A binder for this site on a PARP catalytic domain-containing protein from Pentapetalae faced two kinds of chemistry at once: a β-strand whose polar backbone needed hydrogen-bond partners, and hydrophobic side chains around it to be shielded from water. Nothing here was measured, as the structures were predicted and every binding outcome was inferred from them.

Target sequence: MSRFEEFREAVKSRAADSVVDSEGKNWEENARCVADGNEVMQFHCLGSAEDGGSHGGWLFPERKGSAICTFSGSGGAHEYGGGGKGKQAMLVCRVVAGRVLKQIGFLDSLLDKRVGFDSVSGENGELLVFDSRAVLPCFLIIYSV

Starting minibinder, 63 residues: GLYRITIDLRTGRVLDVEPLDADDDDDDDVTVRVSRDDDRDEYEVYLELNGVTLPPIRLPVRR

Predicted structure:
């Protein structure tokens, strides 16, 4: 079983335990978590491909405490990567979003509230995950701007 | 697996589709289609993996 699949199964398991918890009324999200870990398709821009397309720059580094920023739209991902010219690379990824903490307002007010959540969604299509196992690249798109 | 797709944004042509992960007897069915959205001056890239259509990728037309 791949690391991505193990992570997804862990999210599903935690969600199943939460169903017996009297905590909240987010039934739709919990149902998605139980079914497939609340898996979604996201974009992640790698930026310039002139250097990165040949050495594995499309792999997510394992850094604890670091967020991987993904986007629901390709335009947002491209602009987050700097909106550069020339040869560019973008990943299309399967992402285990799990239980999502919705960011409304300033990030600082949300930092202590992340406990019990697997990801943070932003107002501009962002989805931040904090474990590299939550992201599985499926396509590497090479394009010139 | 992981597939590399190379697209020419001047023409909208798919130049290459190459598996980057040779870890199996790969039964994946990958389809790539590109259409032009003249109103937005963009290409829409549609990916299908094993019958599942993914969210479209929008890329700017290169002049």
């Amino acid at each position: 079983m791949s690391r991505f699949e193990e992570f997804r199964e862990a999210v599903k398991s935690r969600a199943a335990d939460s169903v017996v918890d009297s905590e909240g009324k987010n039934w739709e999200e919990n149902a998605r978590c139980v079914a497939d870990g609340n898996e979604v398709m996201q974009f992640h821009c790698l930026g310039s491909a002139e250097d990165g397309g040949s050495h594995g720059g499309w792999l997510f580094p394992e850094r604890k405490g670091s967020a991987i920023c993904t986007f629901s739209g390709s335009g947002g991902a491209h602009e987050y990567g700097g909106g550069g010219k020339g040869k560019q690379a973008m990943l299309v990824c399967r992402v285990v979003a799990g239980r999502v903490l919705k960011q409304i307002g300033f990030l600082d007010s949300l930092l202590d509230k992340r406990v019990g959540f697997d990801s943070v969604s932003g107002e501009n299509g962002e989805l931040l995950v904090f474990d590299s196992r939550a992201v599985l690249p499926c396509f590497l798109i090479i394009y010139s701007v | 697996g992981l597939y590399r797709i190379t697209i020419d944004l001047r023409t909208g042509r798919v130049l290459d589709v190459e598996p980057l992960d040779a870890d199996d007897d790969d039964d994946d069915d990958v389809t790539v289609r590109v259409s032009r959205d003249d109103d937005r001056d963009e290409y829409e890239v549609y990916l299908e993996l094993n019958g599942v259509t993914l969210p479209p990728i929008r890329l700017p037309v290169r002049r």

In the starting model, binder residues Y3, I5 and I7 paired their backbone with target C138, L140 and I142. Binder L54, P55 and I57 covered a neighboring patch around target M41 and F43. This design was the first reference, against which mutations were judged until a better one replaced it.

Round 1 introduced I5V, I7V and L59I, and predicted affinity rose. V5 lost contact with target F139 but kept I141, while V7 met target Y143 and I59 reached target H78. Binder V7 and L9 also formed backbone hydrogen bonds with target S144. The longer strand pairing plausibly explained the gain, and this variant became the reference.

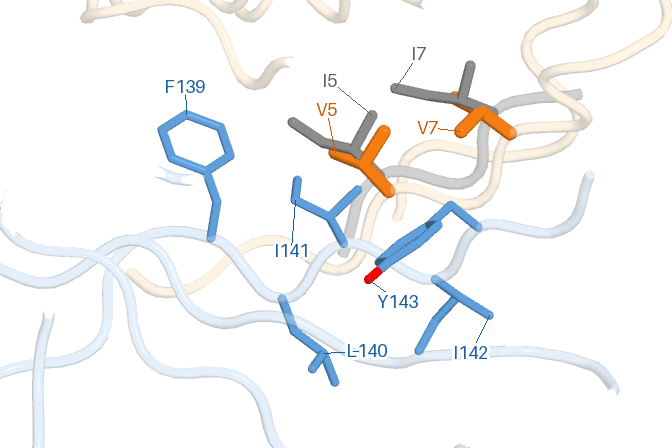
I5V and I7V beside target F139 to Y143, with old side chains gray, new ones orange and target residues blue. Here and below, any dashes link polar atoms that lie close in one sampled model; only those that persist from model to model count as bonds in the text.

With L2V, R10Q and R58L in round 2, the design was predicted to bind far more weakly. The shorter V2 lost target C138, and the backbone bonds to target S144 disappeared, suggesting a strand loosened at both ends. L58 kept the hydrogen bond to target S74, which required only the binder's backbone.

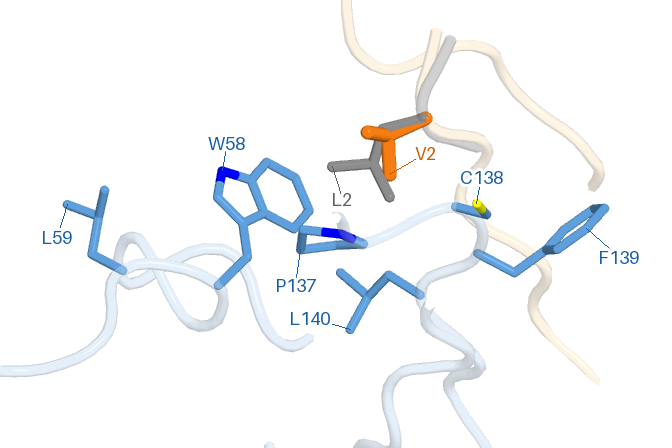
L2V near target W58, P137, C138 and F139.

In round 3, G1W, Y3L and L20H were computed to be strongly unfavorable. L3 and H20 kept their predecessors' partners, and W1 settled against target C138. The losses lay far away, where binder V7 left target Y143 and binder I59 left target H78, so the local contacts offered little explanation.

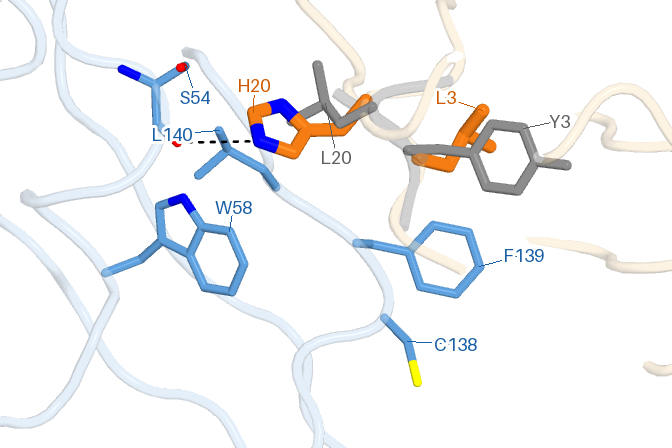
Y3L and L20H with target W58 and C138 to L140.

Round 4 combined D39A, T53R and L54Y, and the variant was predicted to bind more tightly. Of these positions, only 54 steadily touched the target, where tyrosine added C138 to leucine's M41 and F139. Nearby, binder P55 gained packing against target M41 and F43. The broad ring may have covered this hydrophobic patch better, although the other mutations could have contributed. All three passed into the reference.

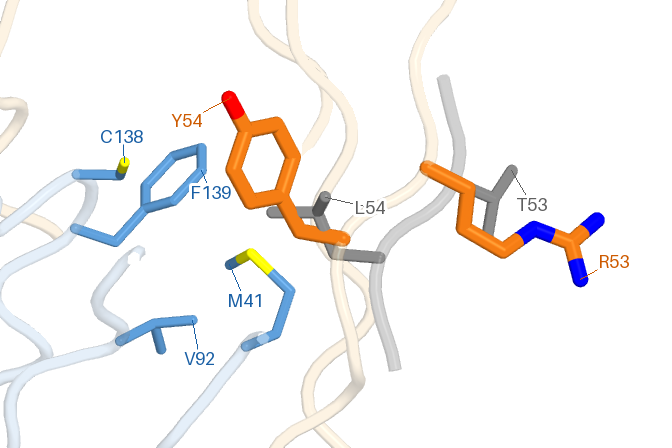
L54Y and T53R with target M41, V92, C138 and F139.

G1Y, Y54F and I57L followed in round 5, and predicted affinity fell sharply. Y1 only grazed the target, F54 kept tyrosine's partners, and L57 exchanged target V92 for Y143. The missing hydroxyl or the altered branching may have mattered, but such modest contact changes did not account for the drop.

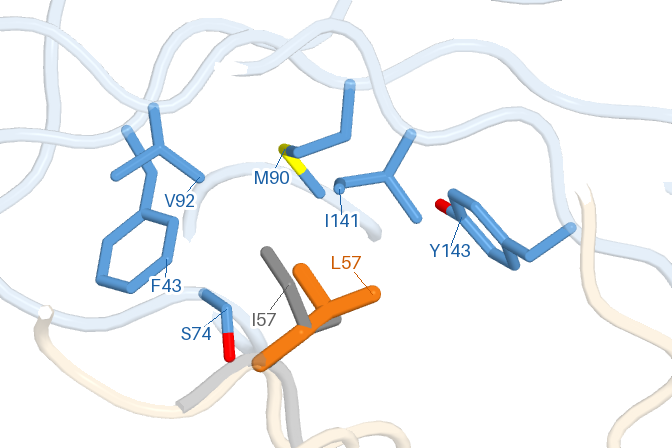
I57L among target F43, S74, M90, V92, I141 and Y143.

Round 6 tested L2W, Y54I and V61L, giving much weaker predicted binding. W2 reached target L91 but gave up F139, while I54 retained target F139 and lost M41 and C138. Position 61 stayed clear of the interface. Uncovering the surface beneath the tyrosine ring was one likely cost.

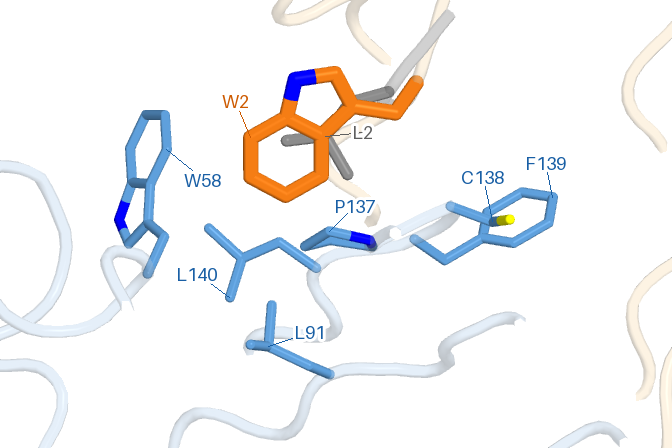
L2W beside target L91 and P137 to L140.

The mutations of round 7, V30I, I57V and V61I, were computed to be favorable. The extra carbon of I30 turned a glancing contact with target F139 into real packing, while binder V5 lost its contact there. V57 kept target F43 but withdrew from S74, M90, V92 and I141, and I61 had no lasting partner. Better fit may have outweighed the lost contacts, though no mutation was tested alone. This design became the reference.

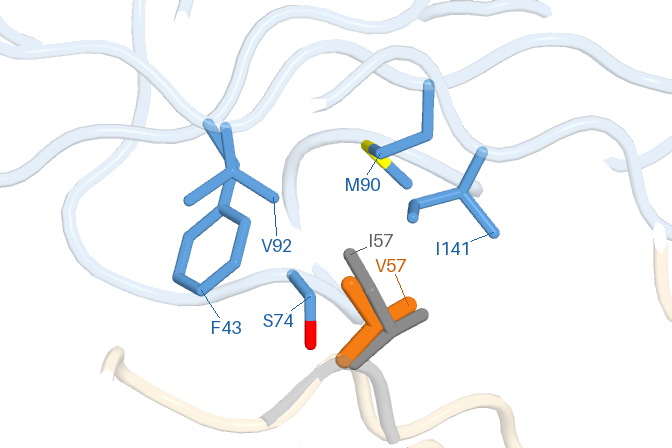
I57V with target F43, S74, M90, V92 and I141.

D16S, V17I and D26A left predicted affinity essentially unchanged in round 8. None of these positions engaged the target consistently before or after, which fitted the neutral result. The reference was retained.

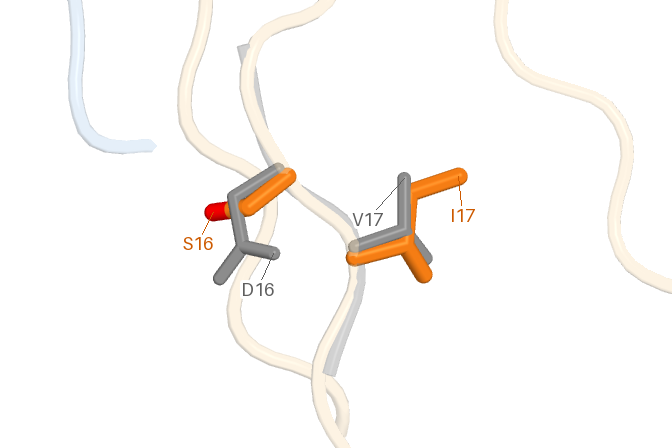
D16S and V17I, with no target residue near enough to draw.

Round 9 brought L9Y, R58Y and P60E, and predicted affinity fell steeply. L9 had lain against target Y143, S144 and V145, whereas Y9 touched only S144, and the backbone bonds to that residue were lost. Y58 still bonded to target S74, and E60 lost proline's faint contact with the target helix. The tyrosine at position 9 perhaps fitted poorly at the strand's end.

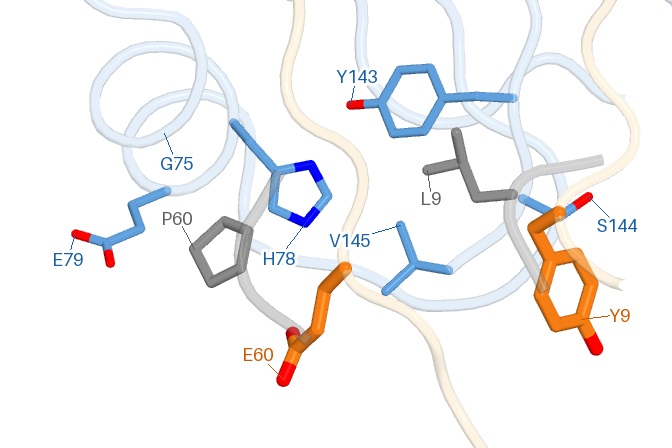
L9Y and P60E with target H78, E79 and Y143 to V145.

G1L, V5W and V7W, in round 10, were computed to be highly unfavorable. No reliable bound arrangement emerged, so the new contacts could not be read. The valines had faced target I141 and Y143, and tryptophans there were probably too large to let the backbones pair.

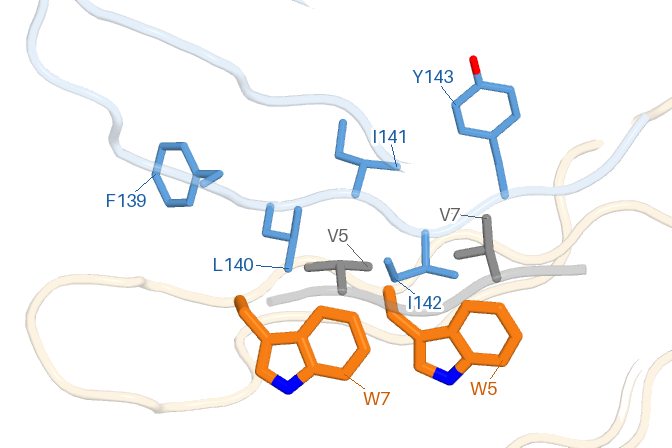
V5W and V7W with target F139 to Y143.

Round 11 made G1R, R4E and L9V, and the design was predicted to bind much more weakly. R1 remained peripheral, E4 lost arginine's contact with target L140, and V9 lost target V145 along with the backbone bond to S144. Arginine's long hydrocarbon stem and leucine's reach may both have supplied packing that the shorter replacements could not.

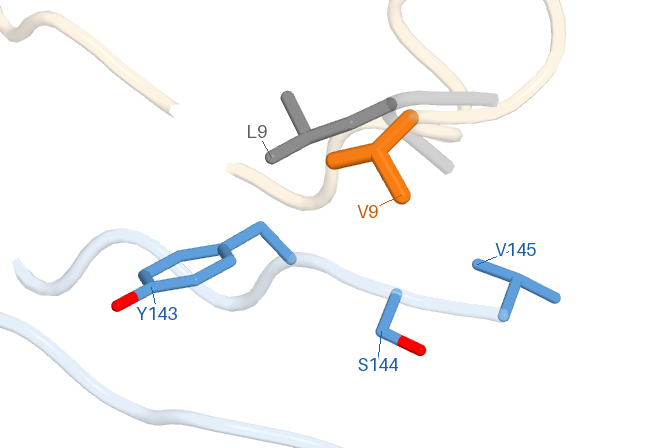
L9V beside target Y143, S144 and V145.

After V5F, V7I and R10F in round 12, predicted affinity fell far below that of the reference. The binder could not be placed with confidence. Because the starting design had accommodated I7, and R10 had merely brushed the target, crowding of F5 against target I141 seemed the likeliest cause.

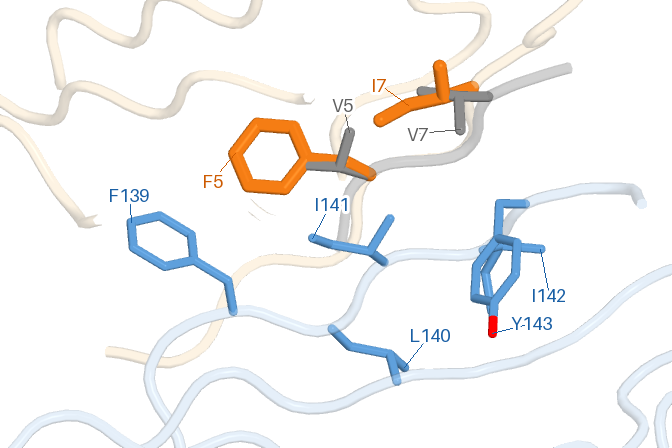
V5F and V7I with the target strand from F139 to Y143.

In round 13, Y3F, R4M and P56D were computed to be roughly neutral, and the reference stood. F3 preserved the backbone pairing and the contact with target F139, M4 lay across target L140 and I142 as arginine had, and position 56 stayed marginal. This suggested that neither the hydroxyl of Y3 nor the charge of R4 was essential.

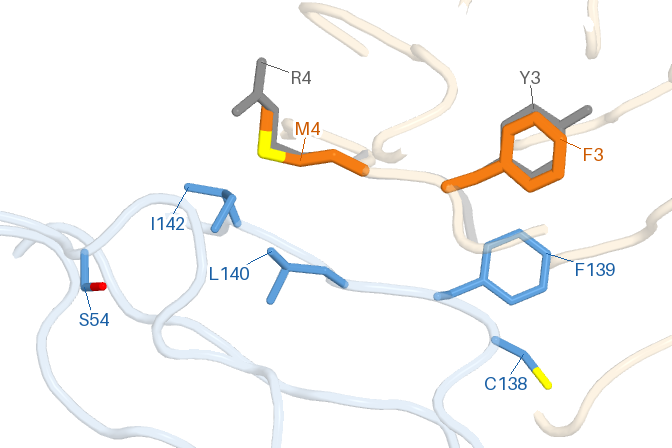
Y3F and R4M near target C138, F139, L140 and I142.

Round 14 introduced L2Y, P56Y and V57Y, with a large fall in predicted affinity. Y2 added target L91 and L140, Y56 remained at the fringe, and Y57 spread onto target S74, M90 and I141 and hydrogen-bonded to Y143. Binder V5, however, lost target I141. The rings may have won their contacts by displacing the paired strand.

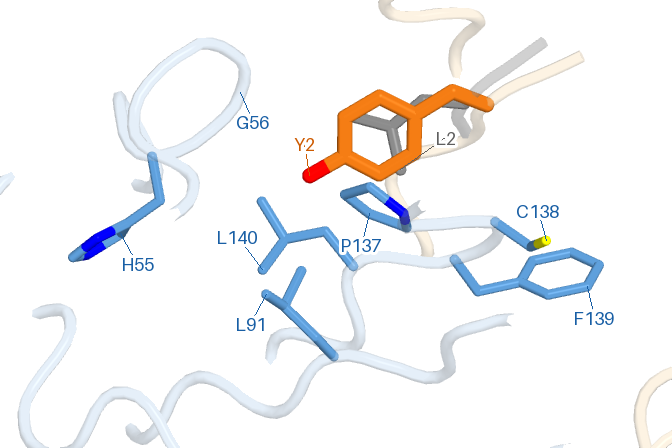
L2Y with target L91 and P137 to L140.

The round 15 variant, carrying V5L, D8A and R62N, was predicted to bind far more weakly. L5 touched target F139 instead of I141, and binder I30 lost its hold on F139, perhaps displaced by the leucine. A8 no longer brushed target S144, and the backbone bonds to S144 vanished. A new hydrogen bond from N62 to the backbone of target V145 apparently did not compensate.

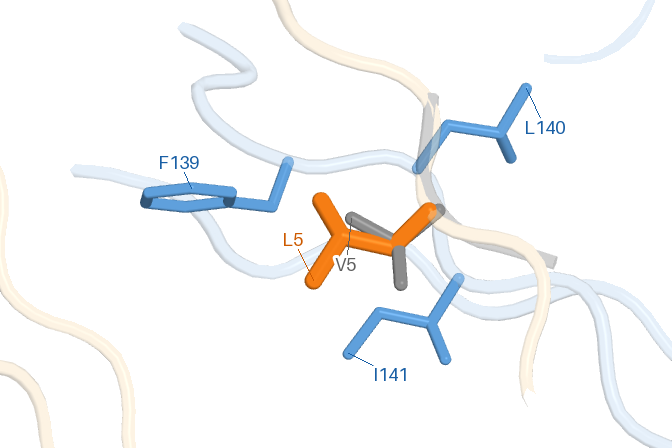
V5L beside target F139, L140 and I141.

L2V, P55A and R62F were computed to be strongly unfavorable in round 16. V2 traded target C138 for W58, A55 lost target M41, and binder V7 lost its bond to target S144. Although F62 gained target H78, K85 and V145, packing at the rim seemed a poor substitute for the established contacts.

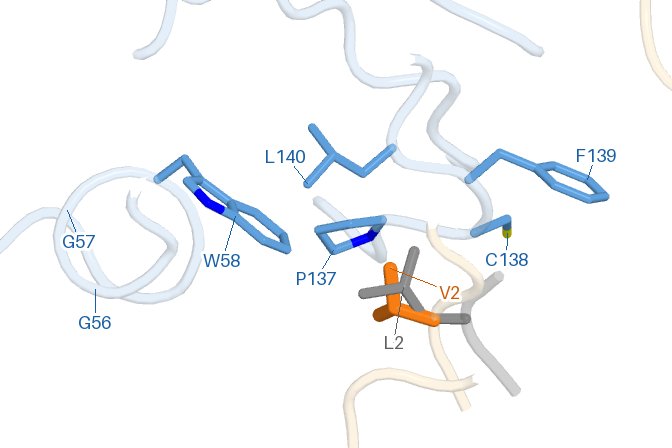
L2V among target W58 and P137 to L140.

Round 17 tested R4N, Y54M and P60A, and predicted affinity dropped markedly. The modelled complex was too uncertain to interpret. In the reference, R4 had covered target L140 and I142, and Y54 target M41, C138 and F139, so both patches may have suffered together.

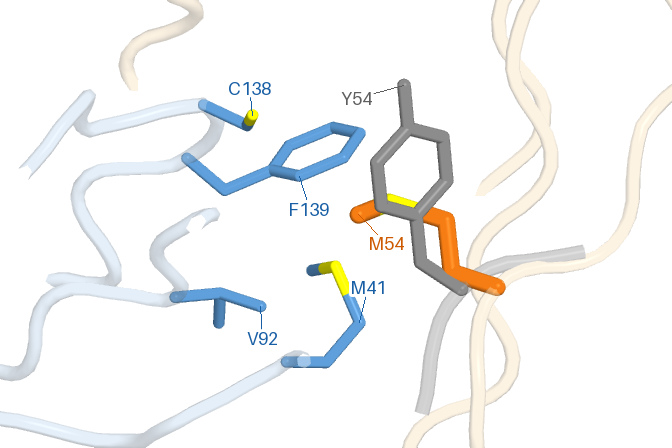
Y54M laid onto the reference pose, with target M41, V92, C138 and F139.

With R4K, Y54N and P55S in round 18, much weaker binding was predicted. K4 kept arginine's partners, but N54 only skimmed target M41 and F139, and S55 lost proline's contacts with target M41 and F43. Small polar side chains were presumably a poor match for this nonpolar surface.

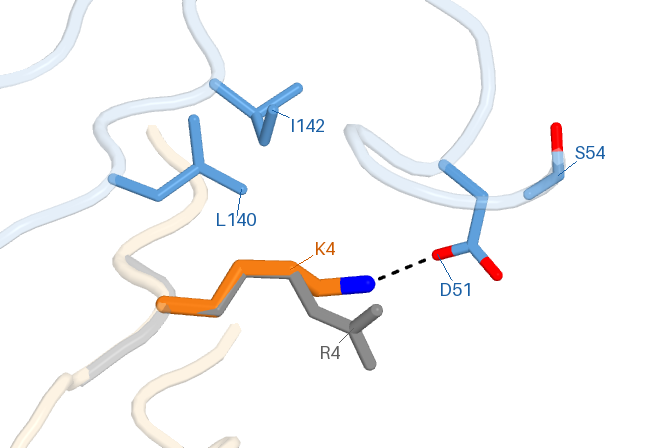
R4K with target D51, S54, L140 and I142.

The best design was therefore the round 7 reference, predicted to bind far more tightly than the start. It carried I5V, I7V, V30I, D39A, T53R, L54Y, I57V, L59I and V61I.

Final sequence: GLYRVTVDLRTGRVLDVEPLDADDDDDDDITVRVSRDDARDEYEVYLELNGVRYPPVRIPIRR

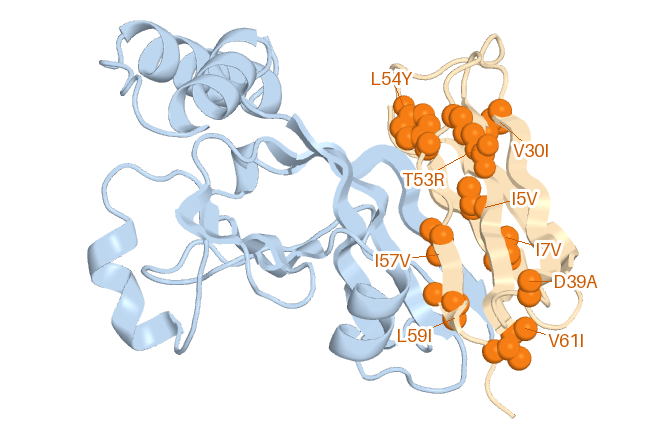
The final complex, with the target pale blue, the binder pale orange and side chains that differ from the start as orange spheres.

The predictions favored a binder strand paired with the target from C138 through S144, with compact valines at binder positions 5 and 7 and leucines at 2 and 9. An aromatic ring at 3 and a long side chain at 4, arginine or methionine, suited target F139, L140 and I142. Beside the strand, the preferred binder placed I30 and L47 on target F139, Y54 and P55 over target M41, V57 on target F43 and I59 against target H78 and Y143, while its backbone at 58 bonded to target S74.

Because mutations came in groups, these preferences remained inferences. The predictions disfavored leucine or aromatic residues at binder position 5, large rings at 2, 7, 9 and 57, and small polar residues at 54 and 55. Every variant that lost backbone pairing with target S144 was predicted to bind far more weakly, whatever contacts it gained elsewhere.